# Reading an antibody interface with a DUF4258 domain-containing protein

Our starting design is an antibody Fv, a heavy and a light variable domain, modelled against a DUF4258 domain-containing protein from Pseudomonadota. Every structure here, and every verdict on whether binding rises, falls or holds, comes from computation rather than measurement.

Target sequence: MTPFRMTDHARFEAARRGITLERIASTIEAPESVVAGAGGRSIYQKRIVFAAKTYLVRVVVESGHEPPVVVTVYRTSKMEKYLQRGDGEHEGGL

Starting design: VH: EVQLLESGGGLVQPGGSLRLSCAASGFTFSSYAMSWVRQAPGKGLEWVSAIGFLTGSTYYADSVKGRFTISRDNSKNTLYLQMNSLRAEDTAVYYCAKFRYPYLYWGQGTLVTVSS VL: DIQMTQSPSSLSASVGDRVTITCRASQSINLAINWYQQKPGKAPKLLIYANSKLHSGVPSRFSGSGSGTDFTLTISSLQPEDFATYYCQQLGAGLRWTFGQGTKVEIK

Co-folded model of the target and the binder:
């Protein structure tokens, strides 16, 4: 049994983007940062190497569930957009 | 309804061993990282060890590395700390904690005393 | 590891005083910090999580602020039940946590 549930959308996106359950769990377990998402969600972020390239994995988790629910996941090479210094600024990363 | 119940503390001589247990209830144990945090008498909080929830990756403070082993049994909802080669400076209340960012929940602690 | 340094180590204050405790990280924090209150013989109690969010049941006289390397816990009007030791905690990557050394708040 996985330590989290995934919505059908999250399962589809993970498969399409080649993000394994192990990497999703690693990002939830030991994130490098966590930021607020829409609707009280949390976005767990971790840099992970895929085929010799580093991407930022973003895992969107819905609050208020036990076990936690992953509602979507993706990876991006545009890490500066999402990892800018945390002086209270969270521009356009949505 | 979250409950963390530590046990196994007691008096032990230097060089001895002791195993702490933490019985967990009221949450999906396998979905949380677990940790031990200790507090020596009259001192501050010191993180000791943590264990992840998927791969079981383990992490140790330098002060205990090589002497302490953290483990978990998800089928019994129990966290363990095996403490070997105990020293006087390991005397502390040991707290079990569950963690998923940003929430940390503490148990009530169990006292370990290392003394001749 | 990121080290957390609290200031002051102790303070004396009167009921009604505004109390400010600071916590400085040895490097910039990408994750948040938490604040805890501990009374003698008791386990630590979560006050503030994610830098500034009040934990359920915590009175609104407690507030947290800060980012980067500098974080502050404020008690706007000290009450008798607030005499305790306060700790900051950084939530490190890889489940490696560090705590500040504590700030004891005593009755003047």
């Amino acid at each position: 049994m996985t330590p989290f549930r995934m919505t059908d959308h999250a399962r589809f996106e993970a498969a399409r983007r080649g993000i394994t359950l192990e990497r999703i769990a690693s990002t939830i377990e030991a994130p490098e940062s966590v930021v607020a998402g829409a609707g009280g969600r949390s976005i767990y972020q971790k840099r992970i190497v895929f085929a010799a390239k580093t991407y930022l994995v973003r895992v969107v988790v819905e609050s208020g569930h036990e076990p936690p629910v992953v509602v979507t996941v993706y990876r991006t090479s545009k890490m500066e957009k999402y990892l800018q210094r945390g002086d209270g600024e969270h521009e356009g990363g949505l | 309804e979250v409950q963390l119940l530590e046990s196994g503390g007691g008096l032990v001589q230097p060089g001895g061993s002791l195993r702490l247990s933490c019985a967990a209830s009221g949450f999906t144990f396998s979905s949380y990282a677990m940790s031990w945090v200790r507090q020596a008498p009259g001192k501050g909080l010191e993180w000791v060890s943590a264990i992840g929830f998927l791969t079981g990756s383990t992490y140790y403070a330098d002060s205990v590395k090589g002497r302490f082993t953290i483990s978990r049994d998800n089928s019994k909802n129990t966290l363990y700390l095996q403490m070997n080669s105990l020293r006087a400076e390991d005397t502390a209340v040991y707290y079990c904690a569950k963690f998923r960012y940003p929430y940390l929940y503490w148990g009530q602690g169990t006292l370990v005393t290392v003394s001749s | 590891d990121i080290q957390m340094t609290q200031s002051p180590s102790s303070l004396s204050a009167s009921v009604g005083d505004r109390v400010t405790i600071t916590c400085r990280a040895s490097q910039s924090i990408n994750l948040a910090i938490n604040w805890y209150q501990q009374k003698p013989g008791k386990a630590p109690k979560l006050l503030i999580y994610a830098n500034s969010k009040l934990h359920s049941g915590v009175p609104s006289r407690f507030s947290g602020s800060g980012s980067g390397t500098d974080f502050t816990l404020t008690i706007s009007s000290l009450q008798p039940e607030d005499f305790a030791t306060y700790y900051c905690q950084q939530l490190g990557a890889g489940l490696r946590w560090t705590f500040g050394q504590g700030t004891k708040v005593e009755i003047k």

Numbering runs sequentially along each chain, not by an antibody convention. Heavy Thr28 and Tyr32 hydrogen-bond to Glu66 in a target loop, and heavy Arg100 forms a salt bridge with it. Heavy Phe53 and Leu54 lie against target Pro3 and the helix bearing Glu22, Ala25, Ile28 and Glu29. Heavy Tyr101 and light Leu31 meet a target strand around Val34.

We compare each mutant with the reference, the best design so far, beginning with this one.

## 1. Heavy p.Ser30Val

Is heavy p.Ser30Val predicted to strengthen or weaken binding?

Prediction: It should strengthen it. In CDR-H1, serine only grazes target Pro3, whereas valine rests against Met1, plausibly a better match of nonpolar surfaces. Heavy Arg100 also gains contact with target Ile28. This mutant becomes the reference.

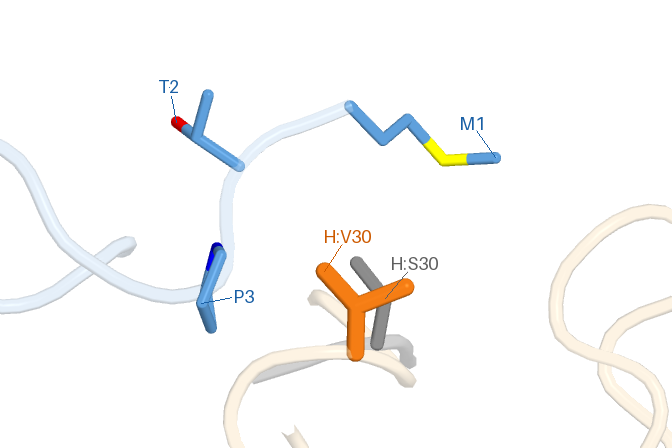
Heavy p.Ser30Val beside target Met1, Thr2 and Pro3, with the old side chain gray, the new one orange and target residues blue. Only one of the repeated predictions is pictured each time, with dashes for its possible hydrogen bonds; the text goes by what most predictions agree on, which may be fewer bonds.

## 2. Heavy p.Arg100Pro

How does heavy p.Arg100Pro fare against the reference?

Prediction: It fares far worse. This CDR-H3 arginine pairs with target Glu66 and leans on Ile28 and Pro68. The mutant cannot be placed reliably, so we can only infer the cause: proline removes the charge and also constrains the backbone.

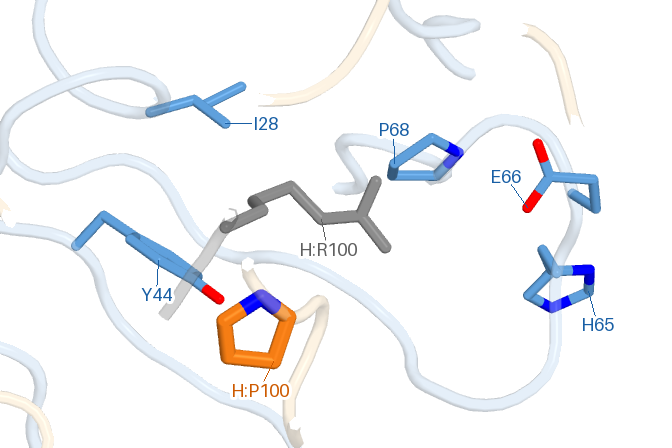
Heavy p.Arg100Pro with target Ile28, Glu66 and Pro68.

## 3. Heavy p.Tyr32Ser

What is the binding outcome of heavy p.Tyr32Ser?

Prediction: A large reduction. The CDR-H1 tyrosine lies against target Glu66 and hydrogen-bonds to it; serine, probably too short, finds no lasting partner. The pose shifts, and although heavy Thr28 picks up target Pro67, heavy Arg100 leaves target Ile28 and heavy Tyr101 loses a backbone hydrogen bond to target Tyr44.

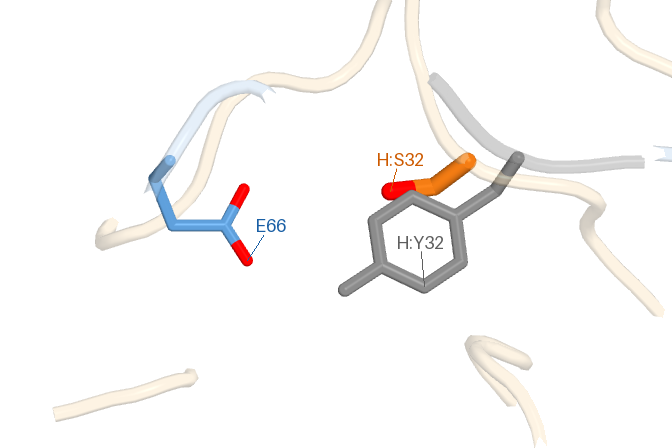
Heavy p.Tyr32Ser with target Glu66.

## 4. Heavy p.Leu54Gly and p.Tyr101Thr

Should heavy p.Leu54Gly and p.Tyr101Thr go into affinity maturation?

Prediction: No; they seem to undermine binding severely. In CDR-H2, glycine gives up leucine's contacts with target Glu22 and Ala25. In CDR-H3, threonine touches target Tyr44 but lacks tyrosine's backbone bond to it and its contact with Val34. The antibody adopts a different pose, and we cannot divide the blame.

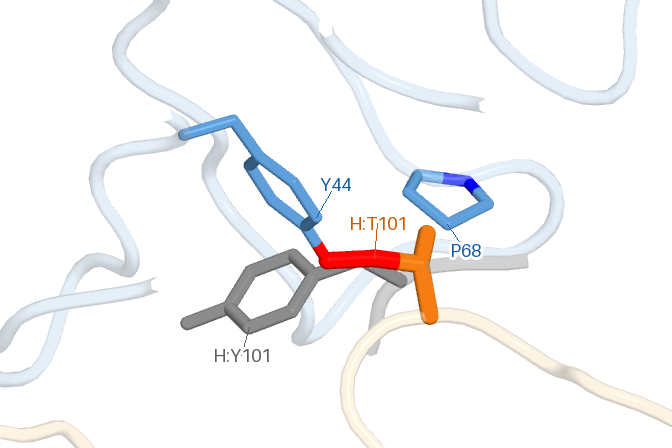
Heavy p.Tyr101Thr with target Tyr44 and Pro68, the old binder laid onto the new pose.

## 5. Heavy p.Tyr32Glu and p.Ser57Thr

Do we expect heavy p.Tyr32Glu with p.Ser57Thr to strengthen or weaken binding?

Prediction: To weaken it greatly. Glutamate puts a negative charge beside target Glu66, where tyrosine offers a hydrogen bond, so repulsion is a likely contributor. In CDR-H2, threonine loses serine's faint contact with target Glu29. Heavy Thr28 also stops packing against target Glu66, and the Ile28 contact and Tyr44 bond disappear again.

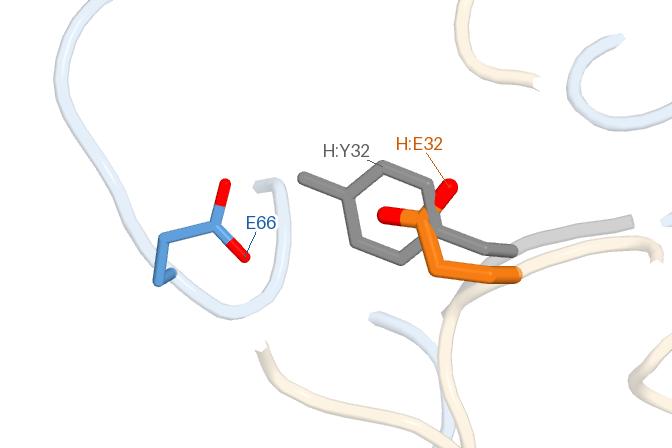
Heavy p.Tyr32Glu with target Glu66.

## 6. Heavy p.Phe27Leu and p.Gly52Arg

How does heavy p.Phe27Leu with p.Gly52Arg fare?

Prediction: Far worse. In the reference, heavy Phe27 in CDR-H1 just brushes target Glu66, and heavy Gly52 in CDR-H2 just brushes target Glu29. Such slight contacts do not explain the result, and the mutant has no dependable pose. Arginine may crowd the site, or leucine may support its loop less well.

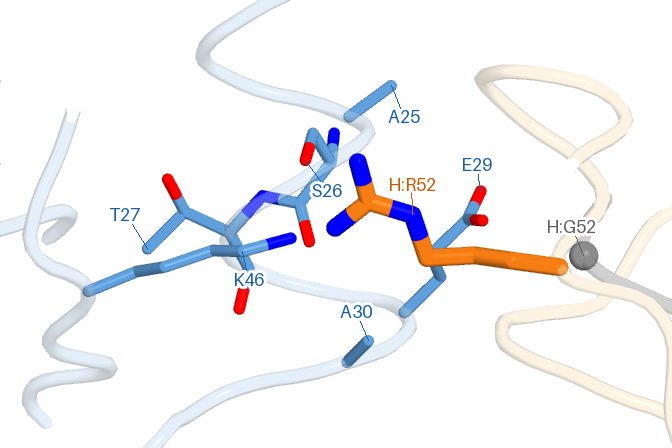
Heavy p.Gly52Arg laid onto the earlier design's pose, with target Ala25, Ser26, Glu29 and Ala30.

## 7. Heavy p.Leu54Phe and light p.Lys53Arg

What happens to binding with heavy p.Leu54Phe and light p.Lys53Arg?

Prediction: An improvement. Phenylalanine keeps leucine's contacts with target Glu22 and Ala25, reaches Pro3 and Leu21, and bonds through its backbone to Glu29. In CDR-L2, arginine skims target Gly88, where lysine has no steady partner. Heavy Thr28 also gains target Met1.

Broader coverage of the helix is a tempting explanation, but neither replacement is tested alone. Both enter the reference.

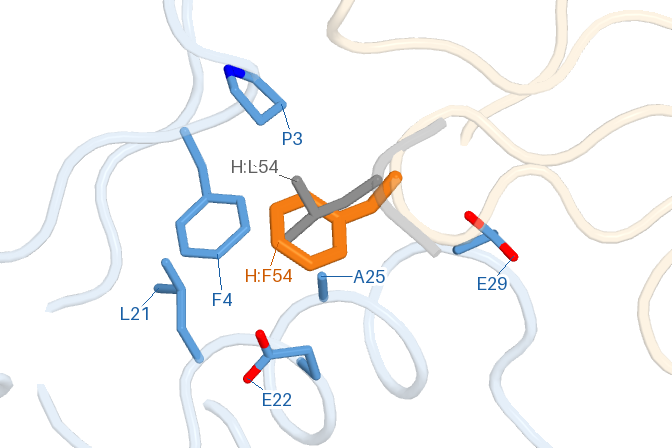
Heavy p.Leu54Phe with target Pro3, Leu21, Glu22, Ala25 and Glu29.

## 8. Heavy p.Tyr101Leu

Should we carry heavy p.Tyr101Leu forward?

Prediction: No; it seems to weaken binding sharply. Leucine still meets target Val34, but the backbone bond to Tyr44 goes and the pose shifts. Light Asn30 gains target Tyr82 and Leu83, and light Arg53 gains target Ala36, while contacts with target Leu21, Ile28 and Pro31 are lost. The Tyr44 bond may help hold the antibody in place.

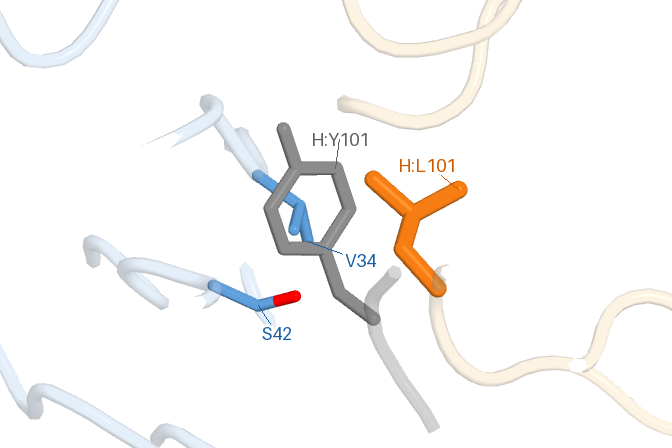
Heavy p.Tyr101Leu with target Val34 and Ser42, the old binder laid onto the new pose.

## 9. Heavy p.Ala33Ser and p.Pro102Gly

Are heavy p.Ala33Ser and p.Pro102Gly predicted to tighten or loosen binding?

Prediction: To tighten it. In CDR-H1, alanine has no stable contact, whereas serine's hydroxyl can reach the backbone of target Glu29 for a hydrogen bond. In CDR-H3, glycine trades proline's glancing contact with target Tyr44 for one with Val34, perhaps letting the loop relax.

The pose shifts: heavy Ser31 and Tyr32 gain target Pro68, heavy Phe54 exchanges packing against target Leu21 for Glu29, and heavy Arg100 leaves target Ile28 and Pro68. The credit belongs to the pair, and both join the reference.

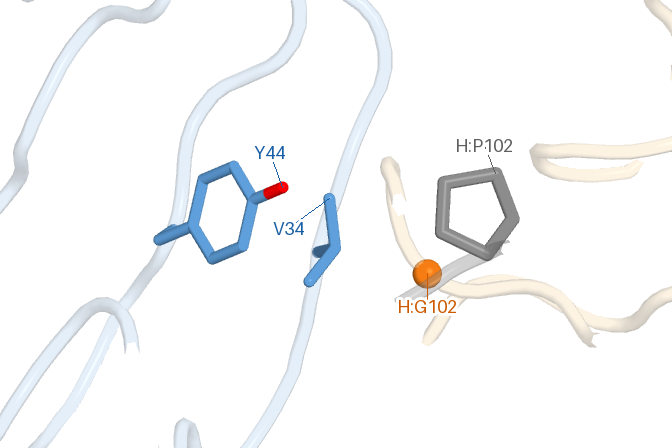
Heavy p.Pro102Gly with target Val34 and Tyr44.

## 10. Heavy p.Gly102Arg

How does heavy p.Gly102Arg compare with the reference?

Prediction: It fares much worse. Where glycine hardly reaches target Val34, arginine lies against Gly88, and the pose moves. Contacts form with target Pro3, Val34 and Pro68, but CDR-H1 suffers: heavy Thr28 loses its backbone bond to target Glu66, heavy Tyr32 its packing there, and heavy Ser31 its contact with target Pro68. The added bulk seems to displace the antibody.

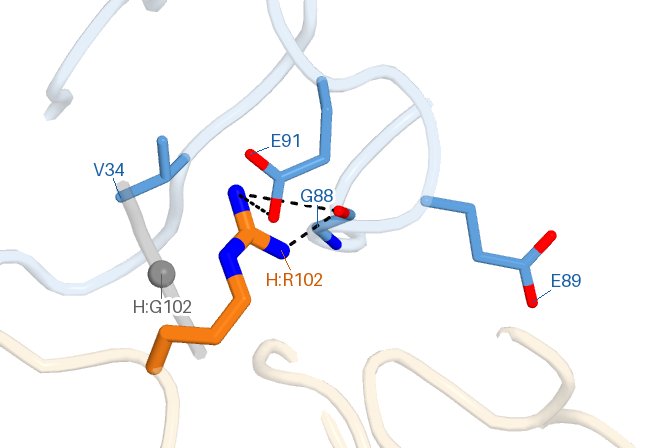
Heavy p.Gly102Arg with target Val34, Gly88, Glu89 and Glu91.

## 11. Heavy p.Ser33Arg and light p.Arg53Ser

What is the outcome of heavy p.Ser33Arg with light p.Arg53Ser?

Prediction: A steep drop in binding. In the reference, heavy Ser33 bonds to the backbone of target Glu29, while light Arg53 now lies along target Ala36 and Gly40 and bonds to the backbones of Gly37 and Arg41. No trustworthy pose emerges for the mutant. Crowding at the first site or lost reach at the second could be responsible.

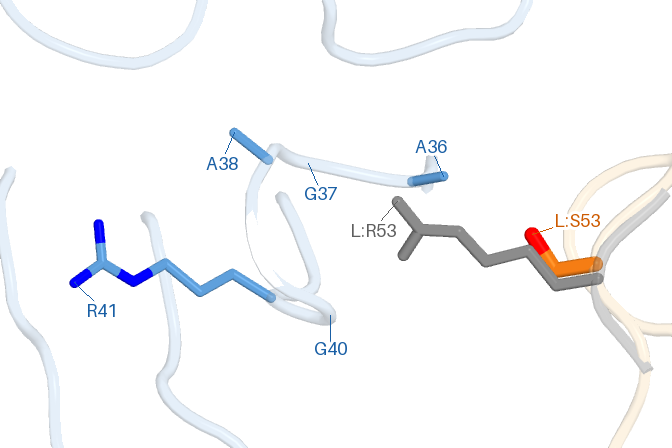
Light p.Arg53Ser laid onto the earlier design's pose, with target Ala36, Gly37, Gly40 and Arg41.

## 12. Heavy p.Val30Tyr and p.Ser31Arg

Do heavy p.Val30Tyr and p.Ser31Arg belong in a matured antibody?

Prediction: No; they seem to reduce binding. Tyrosine loses valine's contact with target Met1. Arginine keeps touching target Pro3, swaps Pro68 for Pro67 and forms a salt bridge with Glu66, but lacks serine's bond to the Pro3 backbone. Heavy Thr28 loses its hydrogen bonds to target Glu66, and heavy Tyr101 leaves target Ser42. The new salt bridge apparently cannot repay these losses.

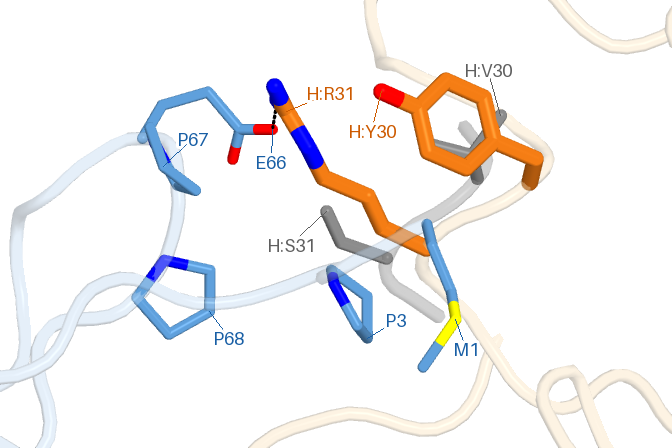
Heavy p.Val30Tyr and p.Ser31Arg with target Met1, Pro3, Glu66, Pro67 and Pro68.

## 13. Heavy p.Gly52Asp and p.Arg100Phe

Would heavy p.Gly52Asp with p.Arg100Phe strengthen or weaken binding?

Prediction: They should weaken it greatly. Phenylalanine cannot reproduce arginine's salt bridge to target Glu66 or its hydrogen bond to the His65 backbone. Aspartate adds a negative charge where glycine sits close to target Glu29. Either could hurt, but without a reliable pose both explanations remain inferences.

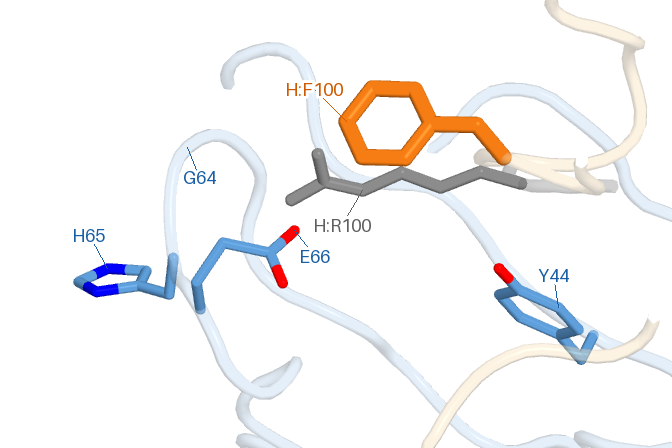
Heavy p.Arg100Phe laid onto the earlier design's pose, with target Tyr44, Gly64, His65 and Glu66.

## 14. Heavy p.Tyr32Phe

Briefly, how does heavy p.Tyr32Phe fare?

Prediction: It fares worse. The ring still rests against target Glu66 and Pro68, but the hydrogen bond to Glu66 leaves with the hydroxyl. The penalty is milder than serine's against an earlier reference, suggesting that ring and hydroxyl both contribute.

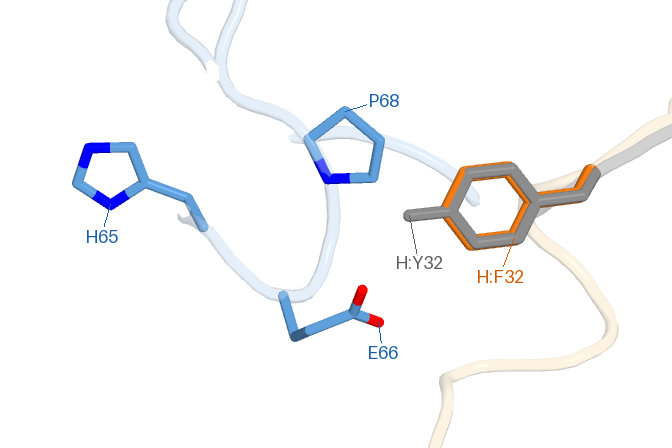
Heavy p.Tyr32Phe with target His65, Glu66 and Pro68.

## 15. Heavy p.Tyr101Leu and light p.Leu31Ile

What do heavy p.Tyr101Leu and light p.Leu31Ile do to binding?

Prediction: No meaningful shift, so the reference stands. Heavy Leu101 gives up tyrosine's contacts with target Ser42, Ser63 and Gly64 but keeps the backbone bond to Tyr44. In CDR-L1, isoleucine loses marginal contacts with target Leu83 and Gly86. Heavy Arg100 also loses its bond to target His65.

Why is leucine tolerated here but not in mutant 8? The surviving Tyr44 bond may be the answer, though the reference differs and a second replacement is present.

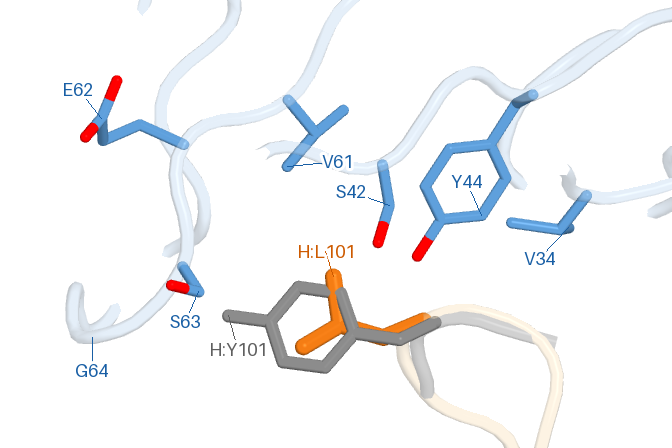
Heavy p.Tyr101Leu with target Ser42, Tyr44, Ser63 and Gly64.

## What does this target want from a binder?

The best design is mutant 9, predicted to bind far better than the start. It carries heavy p.Ser30Val, p.Ala33Ser, p.Leu54Phe and p.Pro102Gly, plus light p.Lys53Arg.

Final design: VH: EVQLLESGGGLVQPGGSLRLSCAASGFTFVSYSMSWVRQAPGKGLEWVSAIGFFTGSTYYADSVKGRFTISRDNSKNTLYLQMNSLRAEDTAVYYCAKFRYGYLYWGQGTLVTVSS VL: DIQMTQSPSSLSASVGDRVTITCRASQSINLAINWYQQKPGKAPKLLIYANSRLHSGVPSRFSGSGSGTDFTLTISSLQPEDFATYYCQQLGAGLRWTFGQGTKVEIK

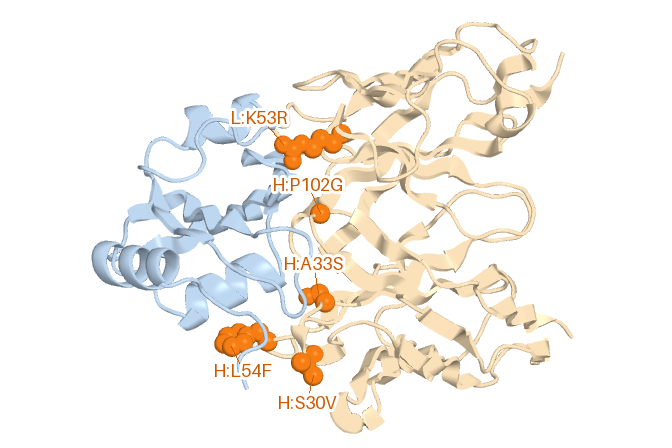
The whole final complex, target pale blue and binder pale orange, with side chains that differ from the start as orange spheres.

The predictions favor surrounding target Glu66 with hydrogen-bond donors and a positive charge: heavy Thr28, Tyr32 with both ring and hydroxyl, and Arg100. Nearby, they favor a compact nonpolar heavy Val30 against target Met1.

Along the target helix, the favored design places aromatic heavy Phe53 and Phe54, with small polar heavy Ser33 and Thr55 bonding to target Glu29. Light Arg53 reaches the target backbone around Gly37, and heavy Gly102 keeps CDR-H3 free of extra bulk, although the gains involving these positions come only in pairs. At heavy position 101, the backbone bond to target Tyr44 may matter more than the ring.

The predictions argue against removing heavy Arg100 or Tyr32 and against arginine at heavy position 102. With less certainty, since the evidence comes from paired replacements, they also discourage acids near target Glu29 or Glu66, bulk at heavy positions 33 and 52, and new contacts that cost the existing hydrogen bonds to target Glu66.